# Fitting a helical minibinder to a Propionibacterium MarR protein

A protein surface that mixes arginines with small side chains and exposed backbone poses an awkward chemical problem. Charged and polar groups must give up water to meet a partner, while nonpolar groups need a close fit on a surface with little relief. The site considered here, on a MarR family protein from Propionibacterium, is of this kind, and its partner is an 89-residue minibinder. All structures and outcomes below come from calculation, and none has been measured.

Target sequence: MCADMVEATRQTSVDALQRIRETRELVARISPAIRRGGLSLEAFLALSALQGASPRGLSMSELAKSTGATPPTLTRHIDTLAARSMVYREIDVRDRRSTVIHISKIGRAAISRIDEQLDAMV

Starting binder sequence: PSAIDQAVIDELDRIYEEMVNGISSEEFLRKLKAFLEKFGGLERYKDQYKELEDFGESVSNLSEEELKEKAYDFDQIIEAIYEAALANS

The two are predicted to dock like this:
């Protein structure tokens, strides 16, 4: 490996570590407020992605791409949200093997409540 | 979540707030021990309670400022408990 490639690799690693530290600091700061609003952070991220995609909804694969969550983790969060009536599943009329997930009115209210909590932190 | 599960989360979030606002590692450990004495019998959180004990040991000799730097690690344990509480409700 030439010296230029080694140095470029190190600079990329330094930048990535800084972003990870900043993200962890942000998570630590906002996560308690999201919990007080009634959601885990990962459930809030999934629900927010569904709100942005309304009224079309999102497939599970589109949600995984949007949130960065793994499919098993995402399924667990969607099941919890569905049990709380914050989302609902619909069979895609164009592909009966596909399911589209939609945010409900209860889910929109949960996002609004959490947004108020996060805004109050400023 | 059930009333008892919510009480677990609320108490951990109170300890978290004291941590980020500044307390000694000694006071933090006293609060964690008191928490585990009160709620440690809930079997569904036994793995997360083990993580809390390990966390307490790992921070036992830290300054107040160094303890604050561990806020993410503590929050992740609380989040795991909260996700388990949500799954149970």
């Amino acid at each position: 490996m030439c010296a230029d490639m080694v140095e470029a690799t190190r600079q990329t690693s330094v930048d990535a570590l800084q972003r990870i530290r900043e993200t962890r600091e942000l998570v630590a700061r906002i996560s308690p407020a999201i919990r007080r609003g009634g959601l885990s952070l990962e459930a809030f991220l999934a629900l927010s992605a569904l709100q942005g995609a309304s009224p079309r909804g999102l497939s599970m694969s589109e949600l995984a791409k949007s949130t960065g969550a793994t499919p098993p983790t995402l399924t667990r969060h969607i099941d919890t949200l569905a049990a709380r009536s914050m989302v609902y599943r619909e069979i895609d009329v164009r592909d009966r093997r596909s399911t589209v997930i939609h945010i409900s009115k209860i889910g929109r209210a949960a996002i609004s409540r959490i947004d108020e909590q996060l805004d109050a932190m400023v | 979540p059930s009333a008892i599960d919510q009480a677990v989360i609320d108490e951990l979030d109170r300890i978290y707030e004291e941590m980020v606002n500044g307390i000694s590692s000694e006071e933090f450990l006293r609060k964690l021990k008191a928490f585990l004495e009160k709620f440690g019998g809930l079997e569904r959180y036994k793995d997360q309670y083990k993580e809390l004990e390990d966390f307490g040991e790992s921070v036992s000799n830290l300054s107040e400022e160094e303890l604050k730097e561990k806020a993410y690690d503590f929050d992740q344990i609380i989040e795991a408990i909260y996700e388990a509480a949500l799954a149970n409700s």

In the starting model, binder helix 4 provides most of the contacts, lying against the target helix that carries R24 to R35 and the loop from G38 to S40. Binder helix 1 adds a smaller patch, with D13 pairing with target R35 and Y16 meeting target A28 and P32. Each step edits the working design, the best sequence found so far, and is judged against it.

## The contact face of helix 4

Step 1 is Q76N, and predicted binding is reduced. Binder Q76, on helix 4, only grazes target V27, and asparagine, one methylene shorter, keeps no steady contact. Binder E79 also loses its hydrogen bond to target S31. The extra reach of glutamine may be useful here, and it stays.

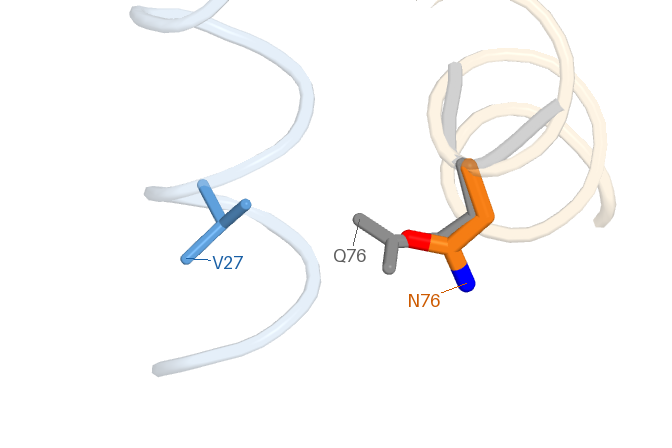
Binder edit Q76N beside target V27, with the old side chain in gray, the new one in orange and target residues in blue. Each close-up shows one of several predicted models, with close polar atoms joined by dashes; the text counts only contacts that most of the models share.

Step 2, L86G, is strongly disfavored by the calculation. Binder L86, near the end of helix 4, brushes target S40, T80 and R84, whereas glycine retains only a faint contact with T80. Such light contacts hardly explain so large a penalty, although glycine also tends to destabilize helices. The edit is discarded.

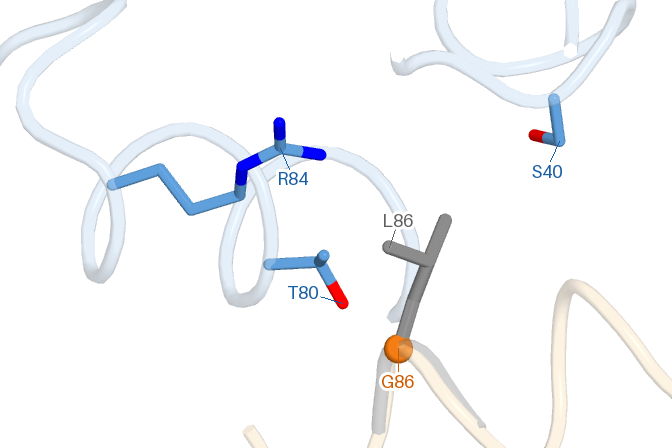
L86G shown with target S40, T80 and R84.

With I78W in step 3, predicted binding falls sharply. Binder I78 rests against target R35, whose chain of methylenes offers a nonpolar surface. The tryptophan variant cannot be placed on the target with confidence, so its contacts are unknown. The indole may simply be too large for the space, and isoleucine remains.

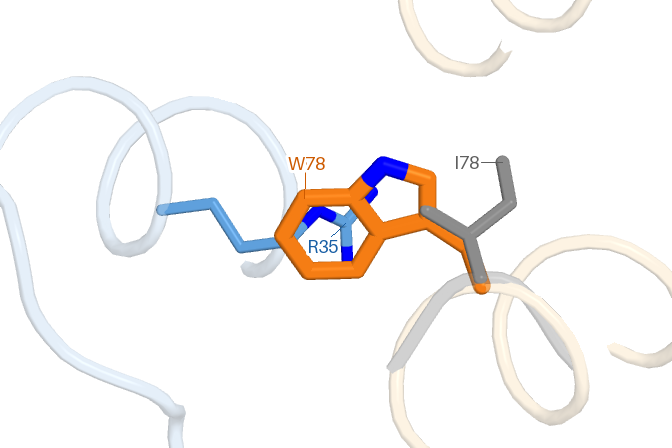
I78W near target R35, with the variant laid onto the earlier design's pose.

Step 4 introduces E79D, which greatly reduces predicted binding. Binder E79 forms a salt bridge with target R35, lies against S40, and hydrogen-bonds to S31 and the backbone of L41. Aspartate loses the S31 bond but keeps the rest and adds a bond to the backbone of target E42. Binder E83 exchanges its salt bridge with target R76 for hydrogen bonds to S40 and H77, while binder D13 meets target P32. The contacts alone do not account for the loss, but a shorter acid may reach its partners only by shifting the interface. Glutamate is retained.

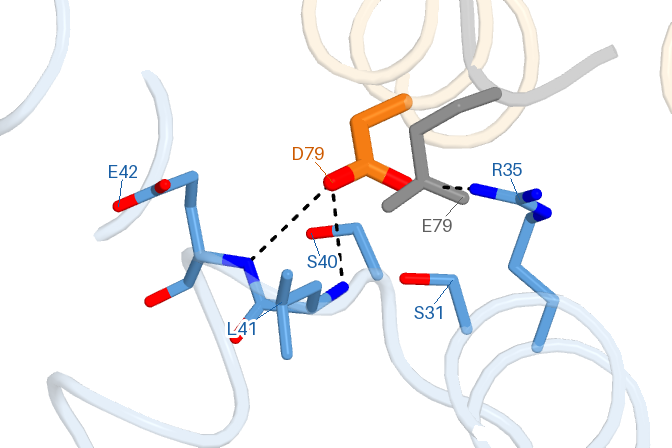
E79D among target S31, R35, S40, L41 and E42.

The calculation strongly disfavors D75Y in step 5. Binder D75 hydrogen-bonds to target S31 and pairs with R35, and tyrosine replaces both interactions with packing against V27 and S31. Binder D13 gains contact with target P32, but binder E79 loses its S31 bond and binder E83 leaves target S40. Added bulk appears a poor substitute for a well-placed carboxylate, so D75 stays.

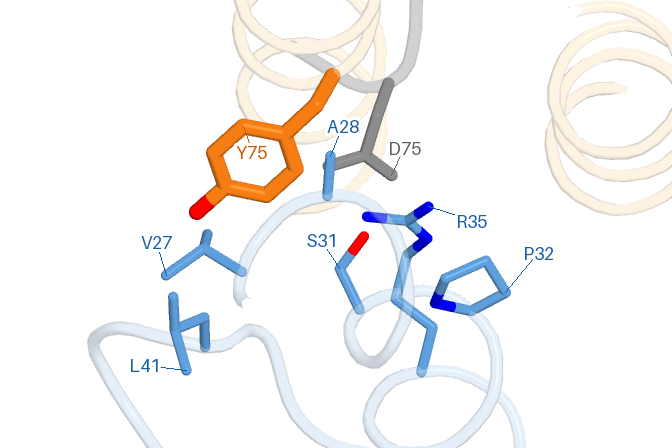
D75Y with target V27, A28, S31, P32, R35 and L41.

In step 6, I78E reduces predicted binding. Glutamate preserves the packing against target R35 and adds a salt bridge, while the bond from binder E79 to target S31 disappears. R35 already has three acidic partners in binder D13, D75 and E79, so a fourth may bring more repulsion and desolvation cost than attraction. The working design keeps I78.

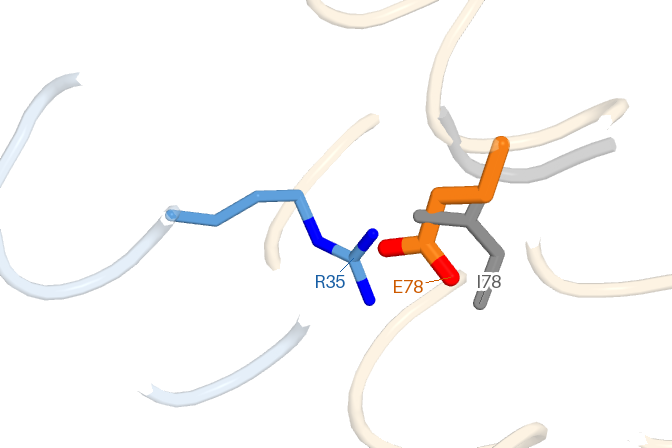
I78E next to target R35.

## The rim and outlying positions

Step 7, S89D, leaves predicted binding essentially unchanged. This is the binder's C-terminal residue, beyond helix 4, and neither serine nor aspartate makes steady contact with the target. The added charge has no evident partner, and the edit is not adopted.

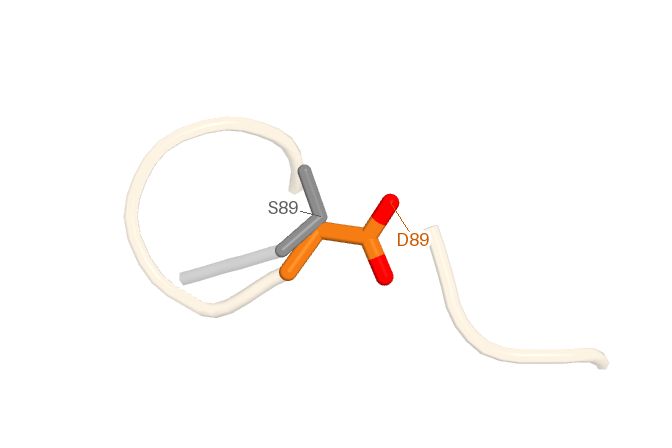
S89D, with no target residue near enough to be drawn.

E83Y, in step 8, is heavily disfavored by the calculation. Binder E83, on helix 4, lies against target S40 and H77 and forms a salt bridge with target R76. Tyrosine packs against R76 and H77 and hydrogen-bonds to R76, but gives up the charge pair and the S40 contact. Binder E79 again loses its bond to target S31. A neutral ring seems to suit this polar patch less well than the acid, which is kept.

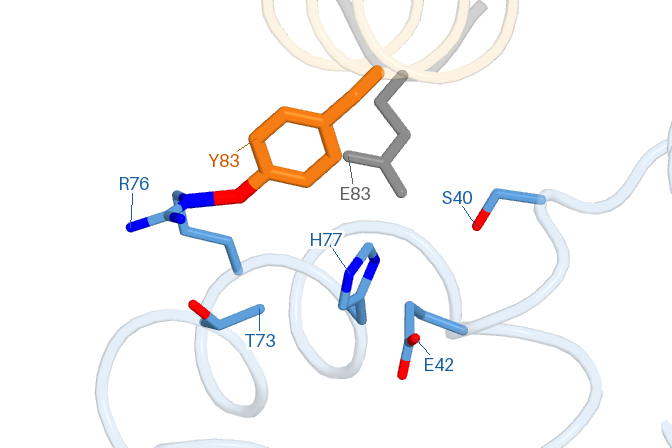
E83Y with target S40, E42, T73, R76 and H77.

Predicted binding is reduced by Q76D in step 9. Like asparagine, aspartate at this binder position loses the light touch on target V27, and the bond between binder E79 and target S31 goes too. Since the neutral and charged replacements behave alike, their shorter length is a likelier cause than charge. Q76 remains.

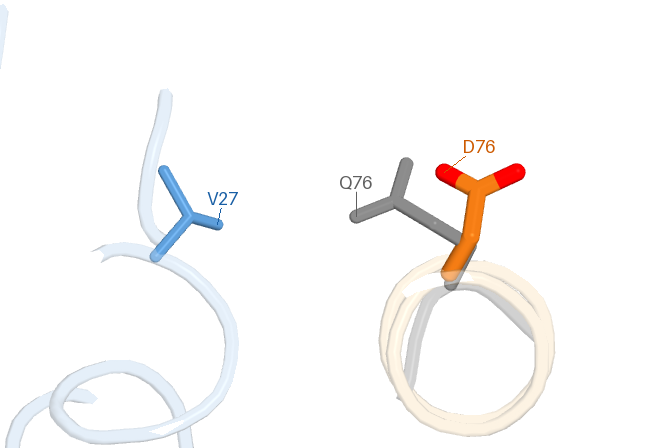
Q76D beside target V27.

Step 10 makes the edit L86K, and predicted binding is greatly reduced. The leucine's light contacts with target S40, T80 and R84 give way to a model with no reliable binding arrangement. Repulsion between lysine and target R84 is plausible, though an uncertain structure cannot establish it. The edit is dropped.

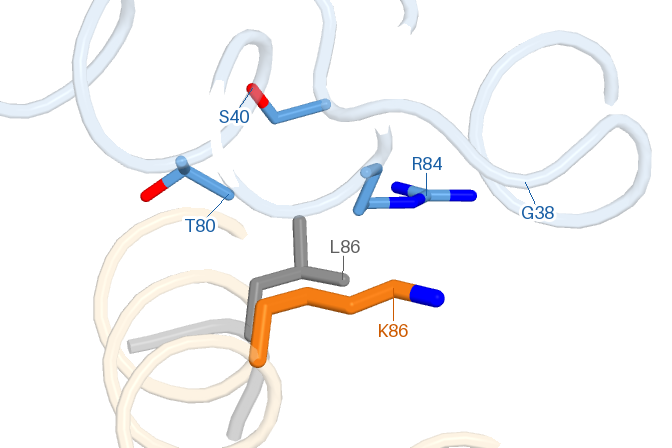
L86K with target G38, S40, T80 and R84.

Step 11, L86H, is disfavored by the calculation. Histidine still grazes target T80 and R84 but no longer reaches S40, and the penalty is smaller than with glycine or lysine. Together the three variants suggest that this binder position benefits from bulk without charge, and from the helix-forming tendency of leucine. L86 is preserved.

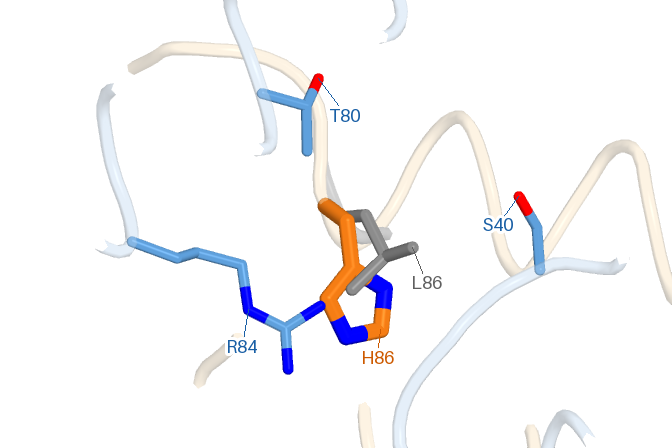
L86H near target S40, T80 and R84.

A large reduction in predicted binding follows E83F in step 12. Phenylalanine packs against target R76 and H77, but the salt bridge and the S40 contact are lost, as is the bond from binder E79 to target S31. Both aromatic replacements fare poorly, with or without a hydroxyl, which points to the missing charge or the ring's bulk. The working design retains E83.

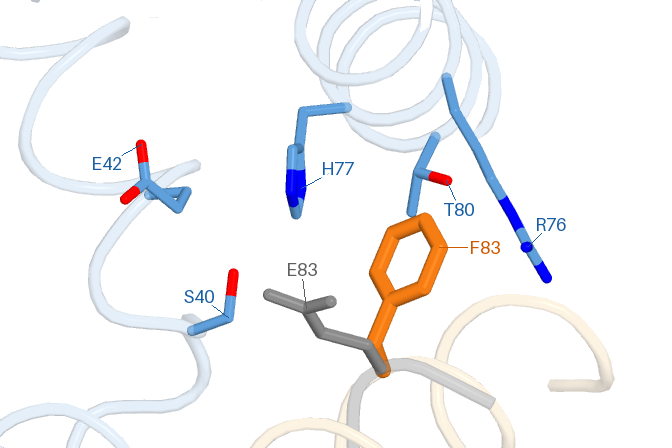
E83F among target S40, E42, R76, H77 and T80.

For E37D, in step 13, predicted binding is about the same. Binder position 37 lies on helix 2 and has no steady target contact with either acid. Shortening a side chain outside the interface appears to matter little, and the edit is not carried forward.

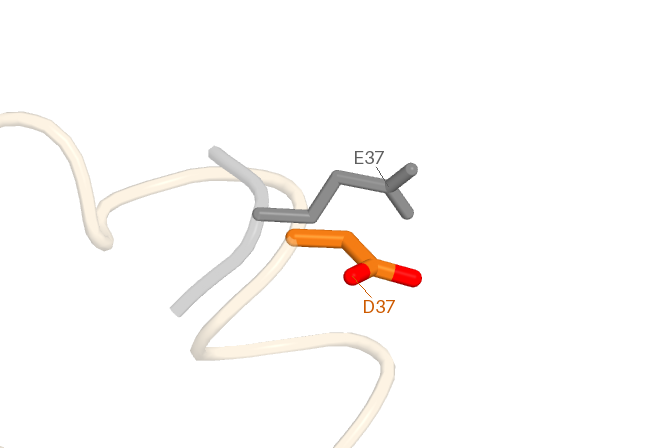
E37D, with no target residue close enough to appear.

## The target loop and the helix before it

Step 14, E79S, sharply reduces predicted binding. Serine keeps only a hydrogen bond to target R35, giving up the salt bridge and the contacts with S31, S40 and L41. Binder E83 also loses contact with target S40. Alongside E79D, this suggests that the position needs the reach of glutamate and probably its charge as well. E79 stays.

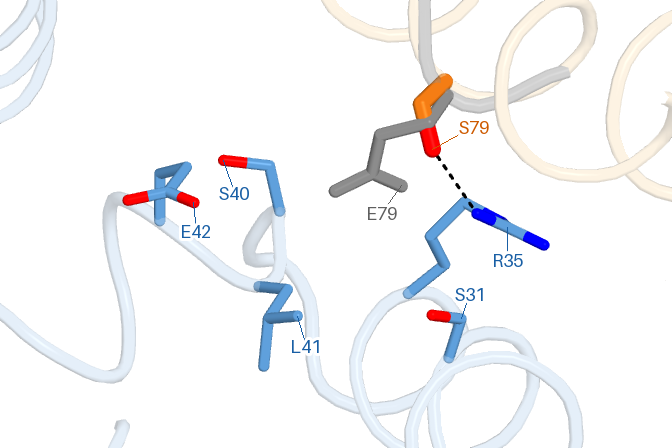
E79S with target S31, R35, S40, L41 and E42.

Step 15, Y82F, is favored by the calculation. Binder Y82, on helix 4, packs against target R35, L39 and S40 and hydrogen-bonds to the backbone of G38 and L39. Phenylalanine gives up those bonds, keeps the packing and extends it to G38. The hydroxyl may cost more to remove from water than its bonds repay, or it may hold the ring away from a closer fit. Y82F enters the working design.

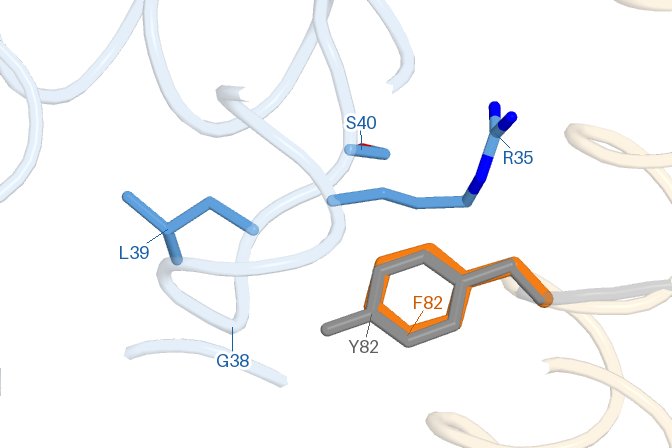
Y82F against target R35, G38, L39 and S40.

Made on that background, Y72D in step 16 greatly reduces predicted binding. Binder Y72, earlier on helix 4, covers target R24 and V27, whereas aspartate makes no steady contact despite the arginine. Binder D13 gains contact with target P32, and binder E83 loses target S40. This patch seems to need a broad side chain able to cover nonpolar surface, so tyrosine is kept.

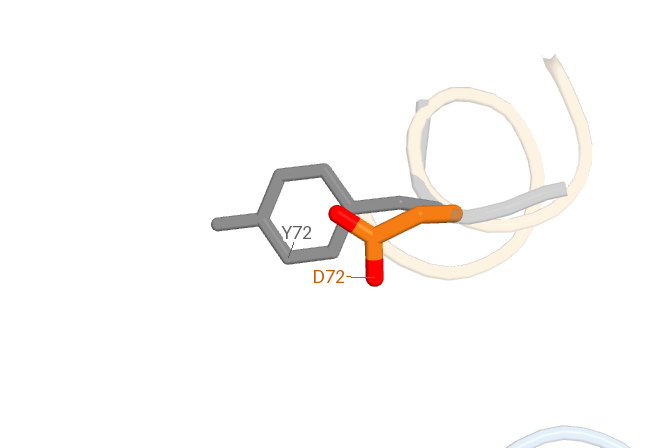
Y72D, with the old binder laid onto the new pose and no target residue near enough to be drawn.

Step 17 applies E79D to the design carrying F82, and the calculation strongly disfavors it. Here binder E79 already lacks the bond to target S31, so that bond cannot explain the difference. Aspartate keeps target R35 and S40 but loses the backbone bond to L41. On helix 1, binder D13 and E17 gain contact with target P32, and binder V20 with A28. Meanwhile binder Y16 loses its bond to the A28 backbone, and binder Y72 leaves target R24 and V27. These scattered changes suggest that the binder shifts to accommodate the shorter acid, and glutamate again remains.

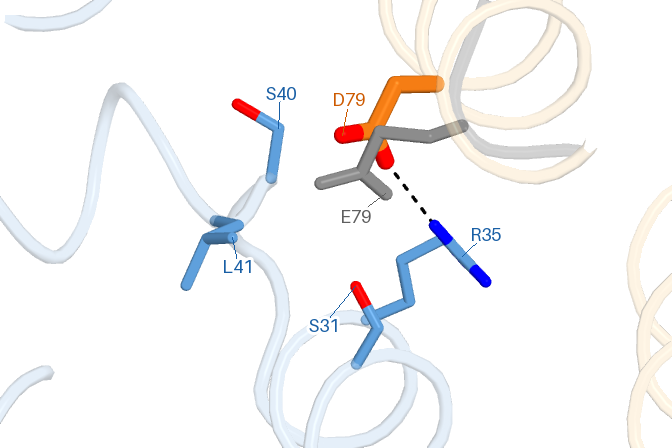
E79D in the F82 background, with target S31, R35, S40 and L41.

With Y16L in step 18, predicted binding is improved. Binder Y16, on helix 1, packs against target P32 and hydrogen-bonds to the backbone of A28, and leucine keeps only the packing. Binder D13 and E17 now also lie against P32 and binder V20 against A28, while binder E83 loses contact with target H77. The smaller side chain probably lets helix 1 settle closer to the target. The edit is carried forward.

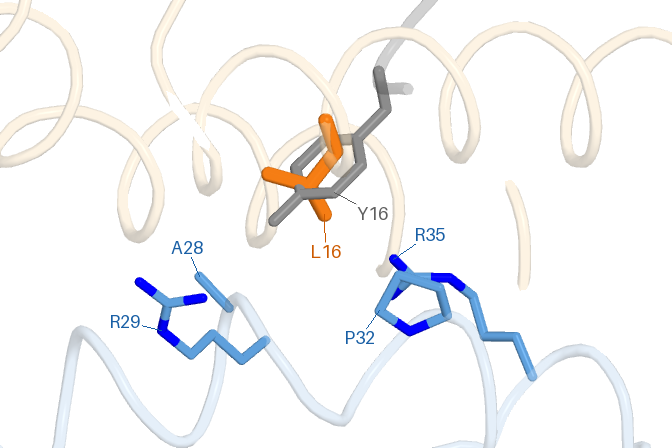
Y16L with target A28, R29, P32 and R35.

## The interface as a whole

The best design carries Y16L + Y82F. Its predicted binding is greatly improved over the start, and its interface is modelled with confidence.

Final binder sequence: PSAIDQAVIDELDRILEEMVNGISSEEFLRKLKAFLEKFGGLERYKDQYKELEDFGESVSNLSEEELKEKAYDFDQIIEAIFEAALANS

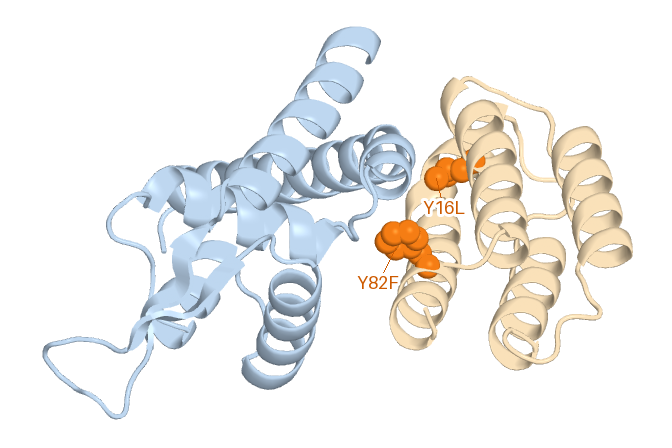
The final complex, with the target in pale blue, the binder in pale orange and side chains that differ from the start as orange spheres.

The predictions favor a binder that surrounds target R35 with both charge and packing. Binder D13, D75 and E79 supply the salt bridges, while I78 and F82 supply the nonpolar contact. D75 also bonds to target S31, and position 79 favors a full-length glutamate that reaches the L41 backbone. Phenylalanine at 82 suits the target's G38 to S40 loop, and a broad ring at 72 covers target R24 and V27. On helix 1, leucine at 16 fits target P32, with binder E17 pairing with target R36 and binder V20 meeting A28 and R29. Binder K68 lies near the like-charged target R29, a possible weakness that remains untested.

At the rim, the predictions favor keeping binder Q76, E83 and L86, although none is a prominent contact in the final model. They argue against shortening the side chains at 72, 76 or 79, placing large rings at 75, 78 or 83, adding another acid at 78, and putting glycine, lysine or histidine at 86. A hydrogen bond is not in itself a reason to keep a residue, since both favored edits give up bonds to the target backbone and gain packing.